Changes to an antibody Fv against an AlpA family phage regulatory protein

The starting design is an antibody Fv directed at an AlpA family phage regulatory protein from Arcobacteraceae.

Starting design: VH: QVQLVQSGAEVKKPGSSVKVSCKASGYTSTNRSFHWVRQAPGQGLEWIGYIDLDLEQIEYNQNFKDKATITADESTNTAYMELSSLRSEDTAFYFCARFRYALDYWGQGTTVTVSS VL: DIQLTQSPSSLSASVGDRVTMSCKSSQSLLSSTNGKSRLAWYQQKPGKAPKLLIYWADTLESGVPSRFSGSGSGTDFTLTISSLQPEDIATYYCHQWNSGYTFGGGTKLEIK

Target: MSDTLLKKPDILKILKIGRNKLYDIINSGDFIKPVRLPNTQIDLYSNNELQDWIQKQKEVRNKTPSFMSPNSQKREN

All structures, and all verdicts on whether a change strengthens or weakens binding, are computed rather than measured. Numbering runs sequentially along each chain and follows no antibody scheme.

Heavy-chain CDR-H2 meets a basic patch: D52, D54 and E56 form salt bridges with target R19, K8 and K7, respectively, while heavy-chain L55 lies against target K8, L12, R19 and Y23. CDR-H3 reaches target N27. Light-chain S31, T33 and R38 gather around target D24, and CDR-L3 hydrogen-bonds to target R19 and N20 on the same helix. This design is the first baseline.

Variant 1. Heavy-chain Y50L + light-chain T33V is predicted to be helpful. Light-chain T33 rests only on target D24, whereas valine also reaches K21 and I25. Trading a hydroxyl for a methyl plausibly suits these side chains' nonpolar parts. Heavy-chain L50 touches target R19 as the tyrosine did. Neither change is isolated, and both enter the baseline.

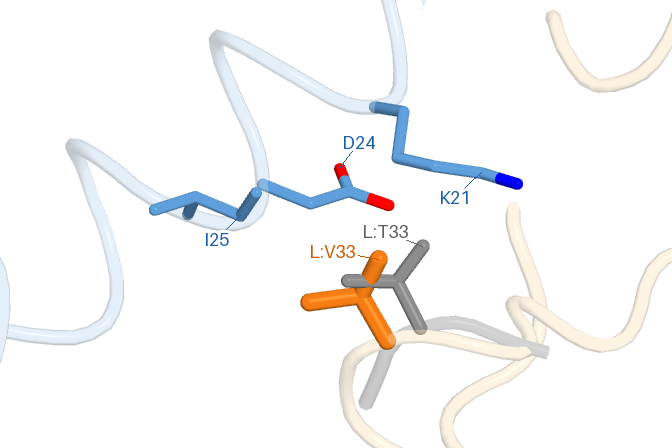
Light-chain T33V near target K21, D24 and I25, with the old side chain gray, the new one orange and target residues blue. Here and below, any dashes link polar atoms that lie close in one sampled model; the description keeps to bonds found in a majority of the models.

Variant 2. Heavy-chain D54N + heavy-chain L55Q + light-chain W97L is predicted to be very harmful. The variant cannot be placed reliably, so its contacts are unknown. In the baseline, heavy-chain D54 pairs with target K8, heavy-chain L55 fills the neighboring surface, and the backbone of light-chain W97 bonds to target N20. Removing the charge and making the leucine polar may undermine CDR-H2.

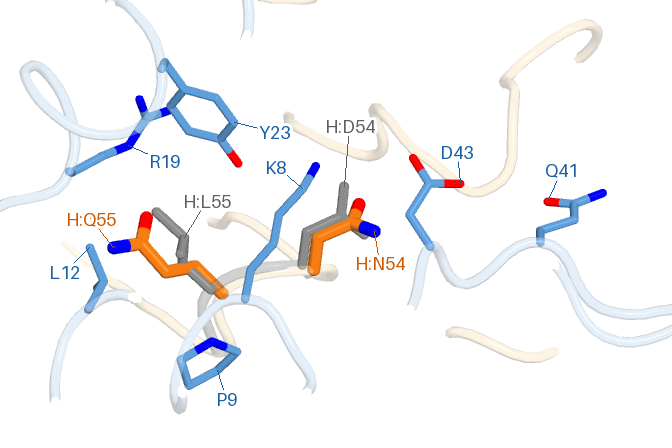
Heavy-chain D54N + L55Q, laid onto the earlier design's pose, near target K8, L12, R19 and Y23.

Variant 3. For heavy-chain Y27R + heavy-chain L50R + light-chain N98R, the predicted effect is harmful. Light-chain R98 gains a backbone hydrogen bond to target N20, and heavy-chain position 27 stays peripheral. Heavy-chain R50, however, puts a positive charge beside target R19, where leucine was neutral. That repulsion may outweigh the gains.

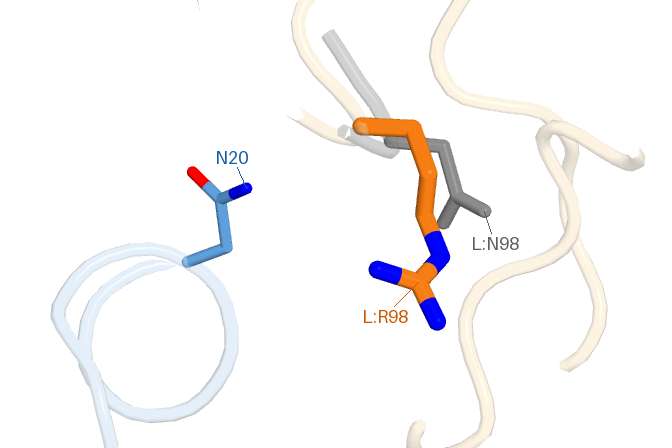
Light-chain N98R beside target N20.

Variant 4. Heavy-chain Y27S + S29T is predicted to be harmless, with no real gain, so the baseline stays. Heavy-chain Y27 only grazes target R36 and Q41, while heavy-chain S29 hydrogen-bonds to R36. Neither replacement holds a lasting contact, which suggests that these CDR-H1 interactions are dispensable, though added packing elsewhere may compensate.

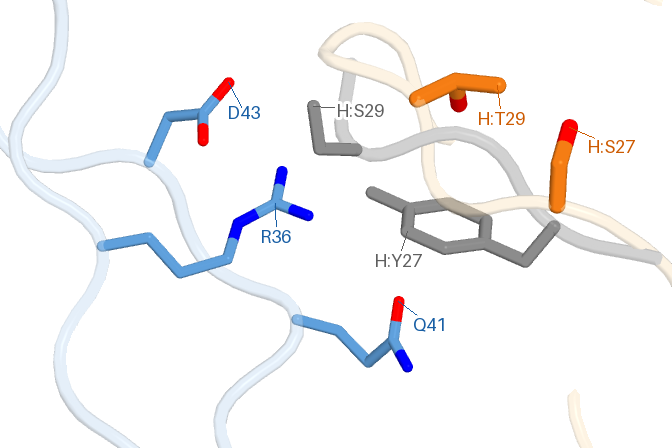
Heavy-chain Y27S + S29T near target R36, Q41 and D43.

Variant 5. Heavy-chain D52M + light-chain S32W is predicted to be severely harmful. No trustworthy bound arrangement emerges. In the baseline, heavy-chain D52 hydrogen-bonds to target Y23, a role methionine fills poorly, and light-chain S32 merely brushes target K21. Either the lost bond or the tryptophan's bulk could be responsible.

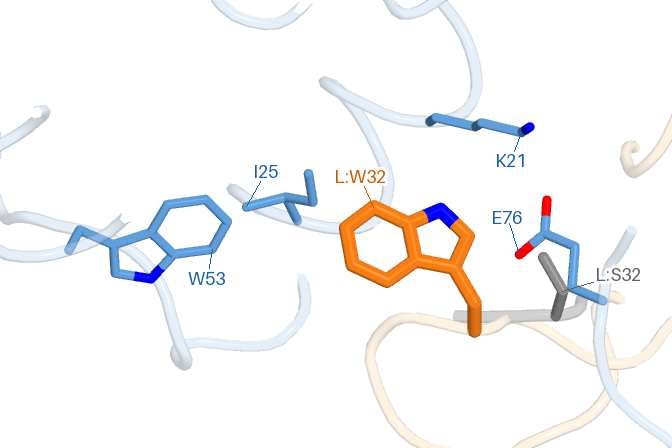
Light-chain S32W with target K21, I25, W53 and E76.

Variant 6. Heavy-chain Y27S + N31E is predicted to be harmless but no improvement, and is not kept. Heavy-chain E31 preserves the asparagine's packing against target Y23 and adds a salt bridge to target R19, while heavy-chain S27 falls out of contact. The new charge pair may only repay the cost of shedding water.

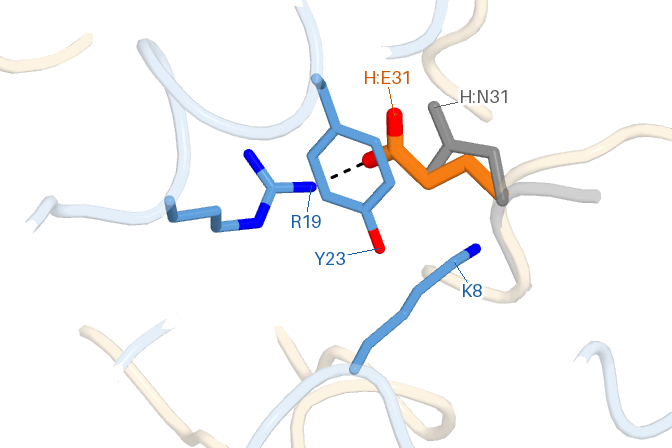
Heavy-chain N31E among target K8, R19 and Y23.

Variant 7. With heavy-chain N31E + light-chain S32D + light-chain R38Y, the predicted effect is neutral, and the baseline stands. Light-chain D32 gains a salt bridge to target K21, and heavy-chain E31 hydrogen-bonds to target N27. At target D24, light-chain Y38 replaces a salt bridge with a hydrogen bond and packing, and light-chain S31 loses its bond. Gains and losses appear to cancel.

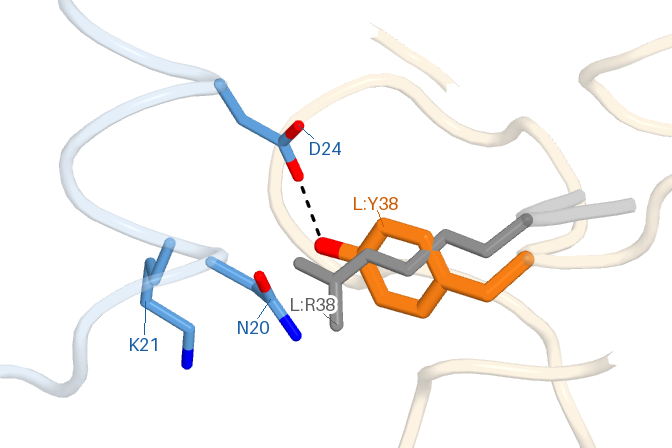
Light-chain R38Y facing target N20, K21 and D24.

Variant 8. Heavy-chain Y27F + heavy-chain S29T + light-chain R38I is predicted to be harmful. Light-chain I38 scarcely reaches target D24 and offers neither arginine's charge nor tyrosine's hydroxyl. Heavy-chain contacts with target R36 and N27 also fade. Since variant 4 tolerates S29T and the loss of Y27, the isoleucine is the likeliest cause.

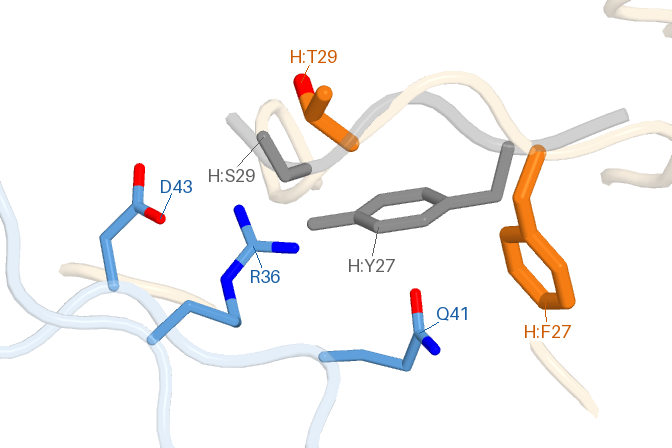
Heavy-chain Y27F + S29T near target R36, Q41 and D43.

Variant 9. Heavy-chain L55Y + light-chain S31D is predicted to be harmful. The tyrosine keeps the leucine's partners and adds target L22. Light-chain D31 pairs with target K21, but sets a negative charge beside target D24, formerly the serine's hydrogen-bond partner. Light-chain V33 also loses its packing. Repulsion may be displacing CDR-L1, although the larger heavy-chain residue could contribute.

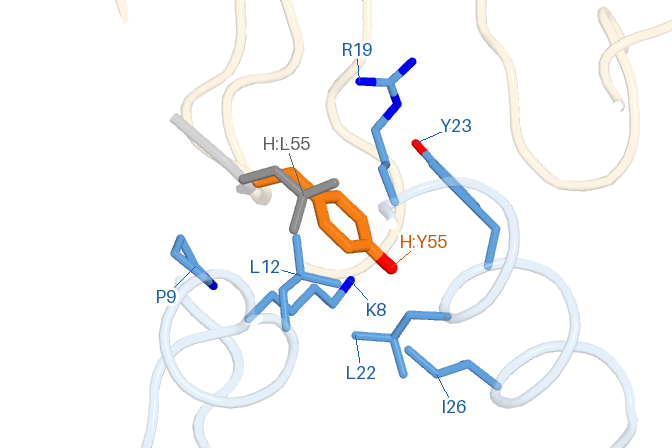
Heavy-chain L55Y among target K8, L12, R19, L22 and Y23.

Variant 10. Heavy-chain Y27V + D52R is predicted to be very harmful. There is no dependable placement from which to read new contacts. Heavy-chain Y27 is marginal in the baseline, so suspicion falls on D52R, which replaces a short partner of target Y23 with a long, positive side chain near target R19.

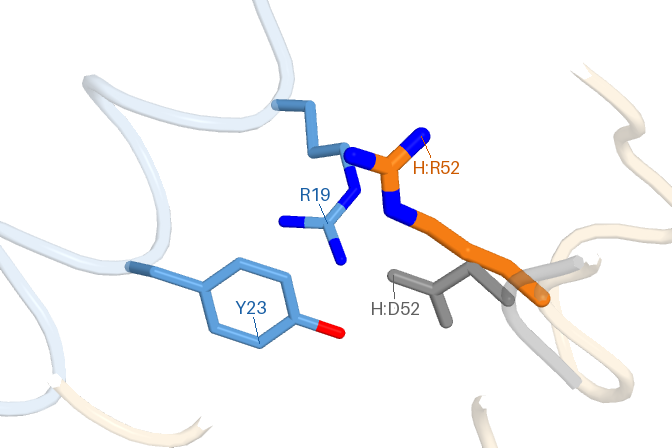
Heavy-chain D52R, laid onto the earlier design's pose, beside target R19 and Y23.

Variant 11. Heavy-chain Y101E + light-chain Y101W is predicted to be helpful, and both changes join the baseline. In CDR-H3, glutamate lies against target N27 just as tyrosine did. In CDR-L3, tryptophan exchanges a hydrogen bond to target N20 for packing against target R19. A broad aromatic ring suits arginine, and added negative charge may suit this basic target, but the contributions cannot be separated.

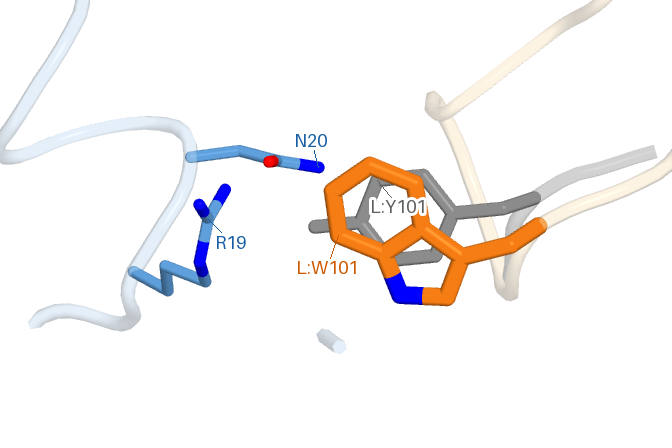
Light-chain Y101W beside target R19 and N20.

Variant 12. Heavy-chain S29G + L50Y + R100Q is predicted to be helpful and becomes the baseline. On the heavy chain, G29 gives up hydrogen bonds to target R36 and D43, the restored Y50 just skims target R19, and position 100 has no stable contact before or after. These contacts do not explain the gain. It may be indirect, since heavy-chain F99 now settles against target R19 and the binder carries less positive charge.

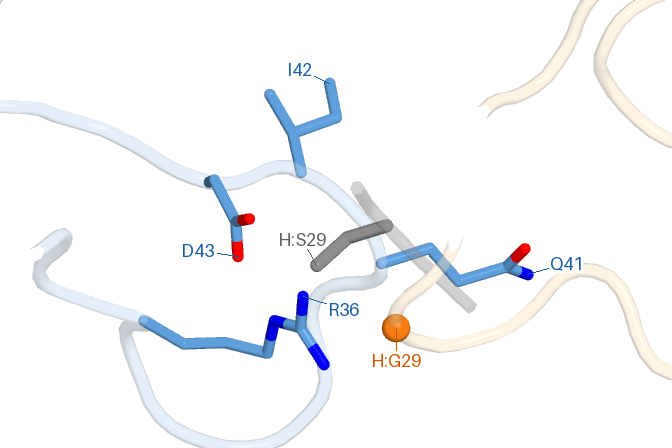
Heavy-chain S29G near target R36, Q41, I42 and D43.

Variant 13. Heavy-chain E101N + light-chain S31N is predicted to be strongly harmful. Light-chain N31 retains the hydrogen bond to target D24, but heavy-chain N101 lets go of target N27. Heavy-chain F99 also leaves target R19, and light-chain V33 leaves target I25. These modest substitutions seem to loosen packing on both chains.

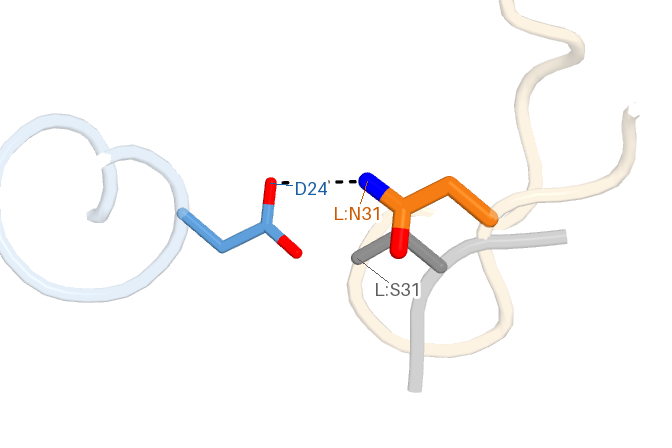
Light-chain S31N beside target D24.

Variant 14. For heavy-chain Q57I + light-chain S32D + light-chain W101Y, the predicted effect is harmful. Heavy-chain position 57 remains marginal, light-chain D32 bridges to target K21, and light-chain Y101 keeps packing against target R19 while adding a hydrogen bond. Heavy-chain F99, however, loses that arginine. Together with variant 11, this suggests that aromatic cover of R19 matters more than extra polar contacts.

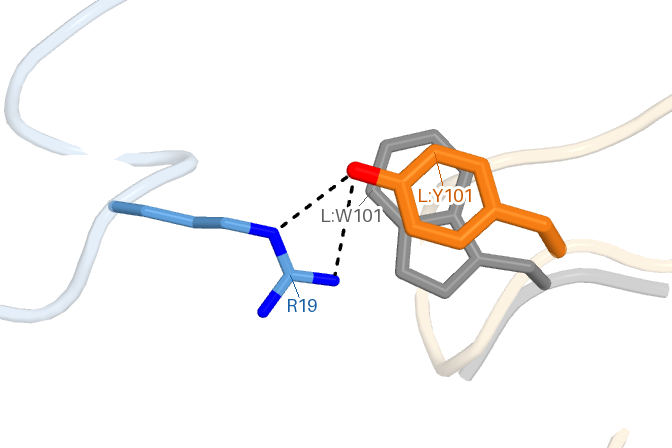
Light-chain W101Y beside target R19.

Variant 15. Heavy-chain D52W + light-chain W97Y is predicted to be very harmful. Heavy-chain W52 still hydrogen-bonds to target Y23 and presses against R19, but target L12, R19 and I25 lose packing from heavy-chain L55, heavy-chain F99 and light-chain V33, respectively. Light-chain Y97 also loses the backbone bond to target N20. The bulky W52 may crowd its neighbors out of place.

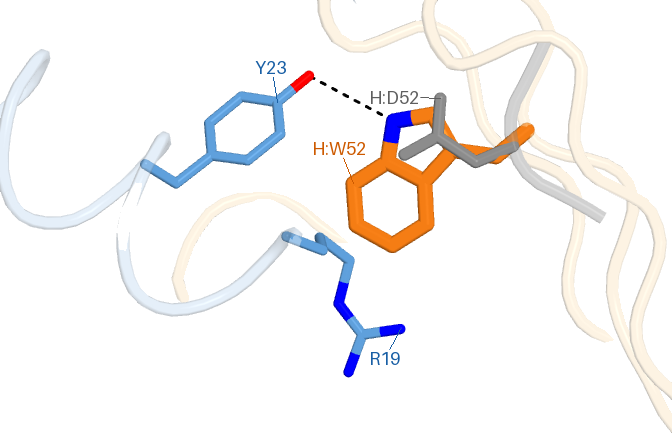
Heavy-chain D52W with target R19 and Y23.

Variant 16. Heavy-chain F99Y + light-chain S32K is predicted to be severely harmful. Heavy-chain Y99 keeps target R19 and adds Y23, while light-chain position 32 shifts its glancing contact from target K21 to K74. Heavy-chain D52 even gains a salt bridge to target R19, so the contacts leave the result unexplained. A buried hydroxyl or added positive charge near target lysines might be costly.

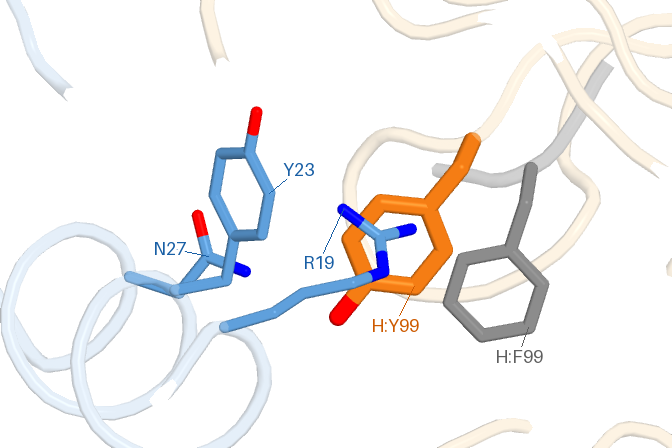
Heavy-chain F99Y among target R19, Y23 and N27.

The best design overall is variant 12, which is predicted to bind far better than the start and has a confidently modelled interface. It carries heavy-chain S29G + R100Q + Y101E and light-chain T33V + Y101W, with heavy-chain position 50 back at tyrosine.

Final design: VH: QVQLVQSGAEVKKPGSSVKVSCKASGYTGTNRSFHWVRQAPGQGLEWIGYIDLDLEQIEYNQNFKDKATITADESTNTAYMELSSLRSEDTAFYFCARFQEALDYWGQGTTVTVSS VL: DIQLTQSPSSLSASVGDRVTMSCKSSQSLLSSVNGKSRLAWYQQKPGKAPKLLIYWADTLESGVPSRFSGSGSGTDFTLTISSLQPEDIATYYCHQWNSGWTFGGGTKLEIK

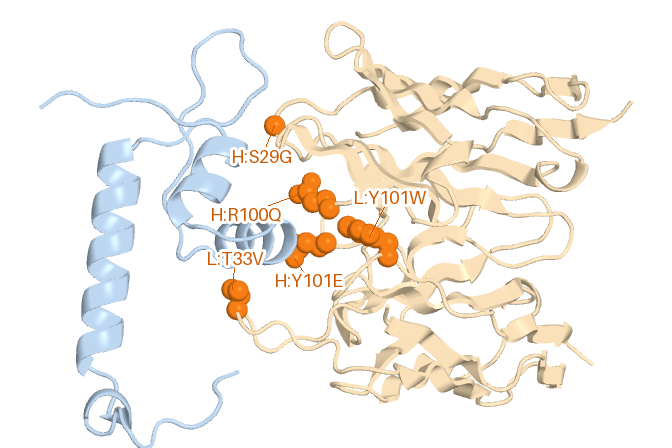
The whole final complex, with the target pale blue, the binder pale orange and side chains that differ from the start as orange spheres.

Against this target, the predictions favor an acidic CDR-H2 around a hydrophobic center: heavy-chain D54 and E56 for target K8 and K7, a compact heavy-chain D52 for target Y23, and heavy-chain L55 against target K8, L12, R19 and Y23. They favor aromatic packing on target R19 from heavy-chain F99 and light-chain W101, with heavy-chain E101 beside target N27. On the light chain, they favor S31 and R38 as polar partners for target D24, a small nonpolar V33 reaching target I25, and the backbone bond from W97 to target N20.

Because every change is tested alongside others, the cautions are inferences. The predictions disfavor positive charge near target R19, negative charge beside target D24, larger residues at heavy-chain position 52, and a purely nonpolar side chain at light-chain position 38. Hydrogen bonds to target R36 appear expendable, and added salt bridges bring no evident gain, so preserving the packing along the target helix from R19 to N27 comes first.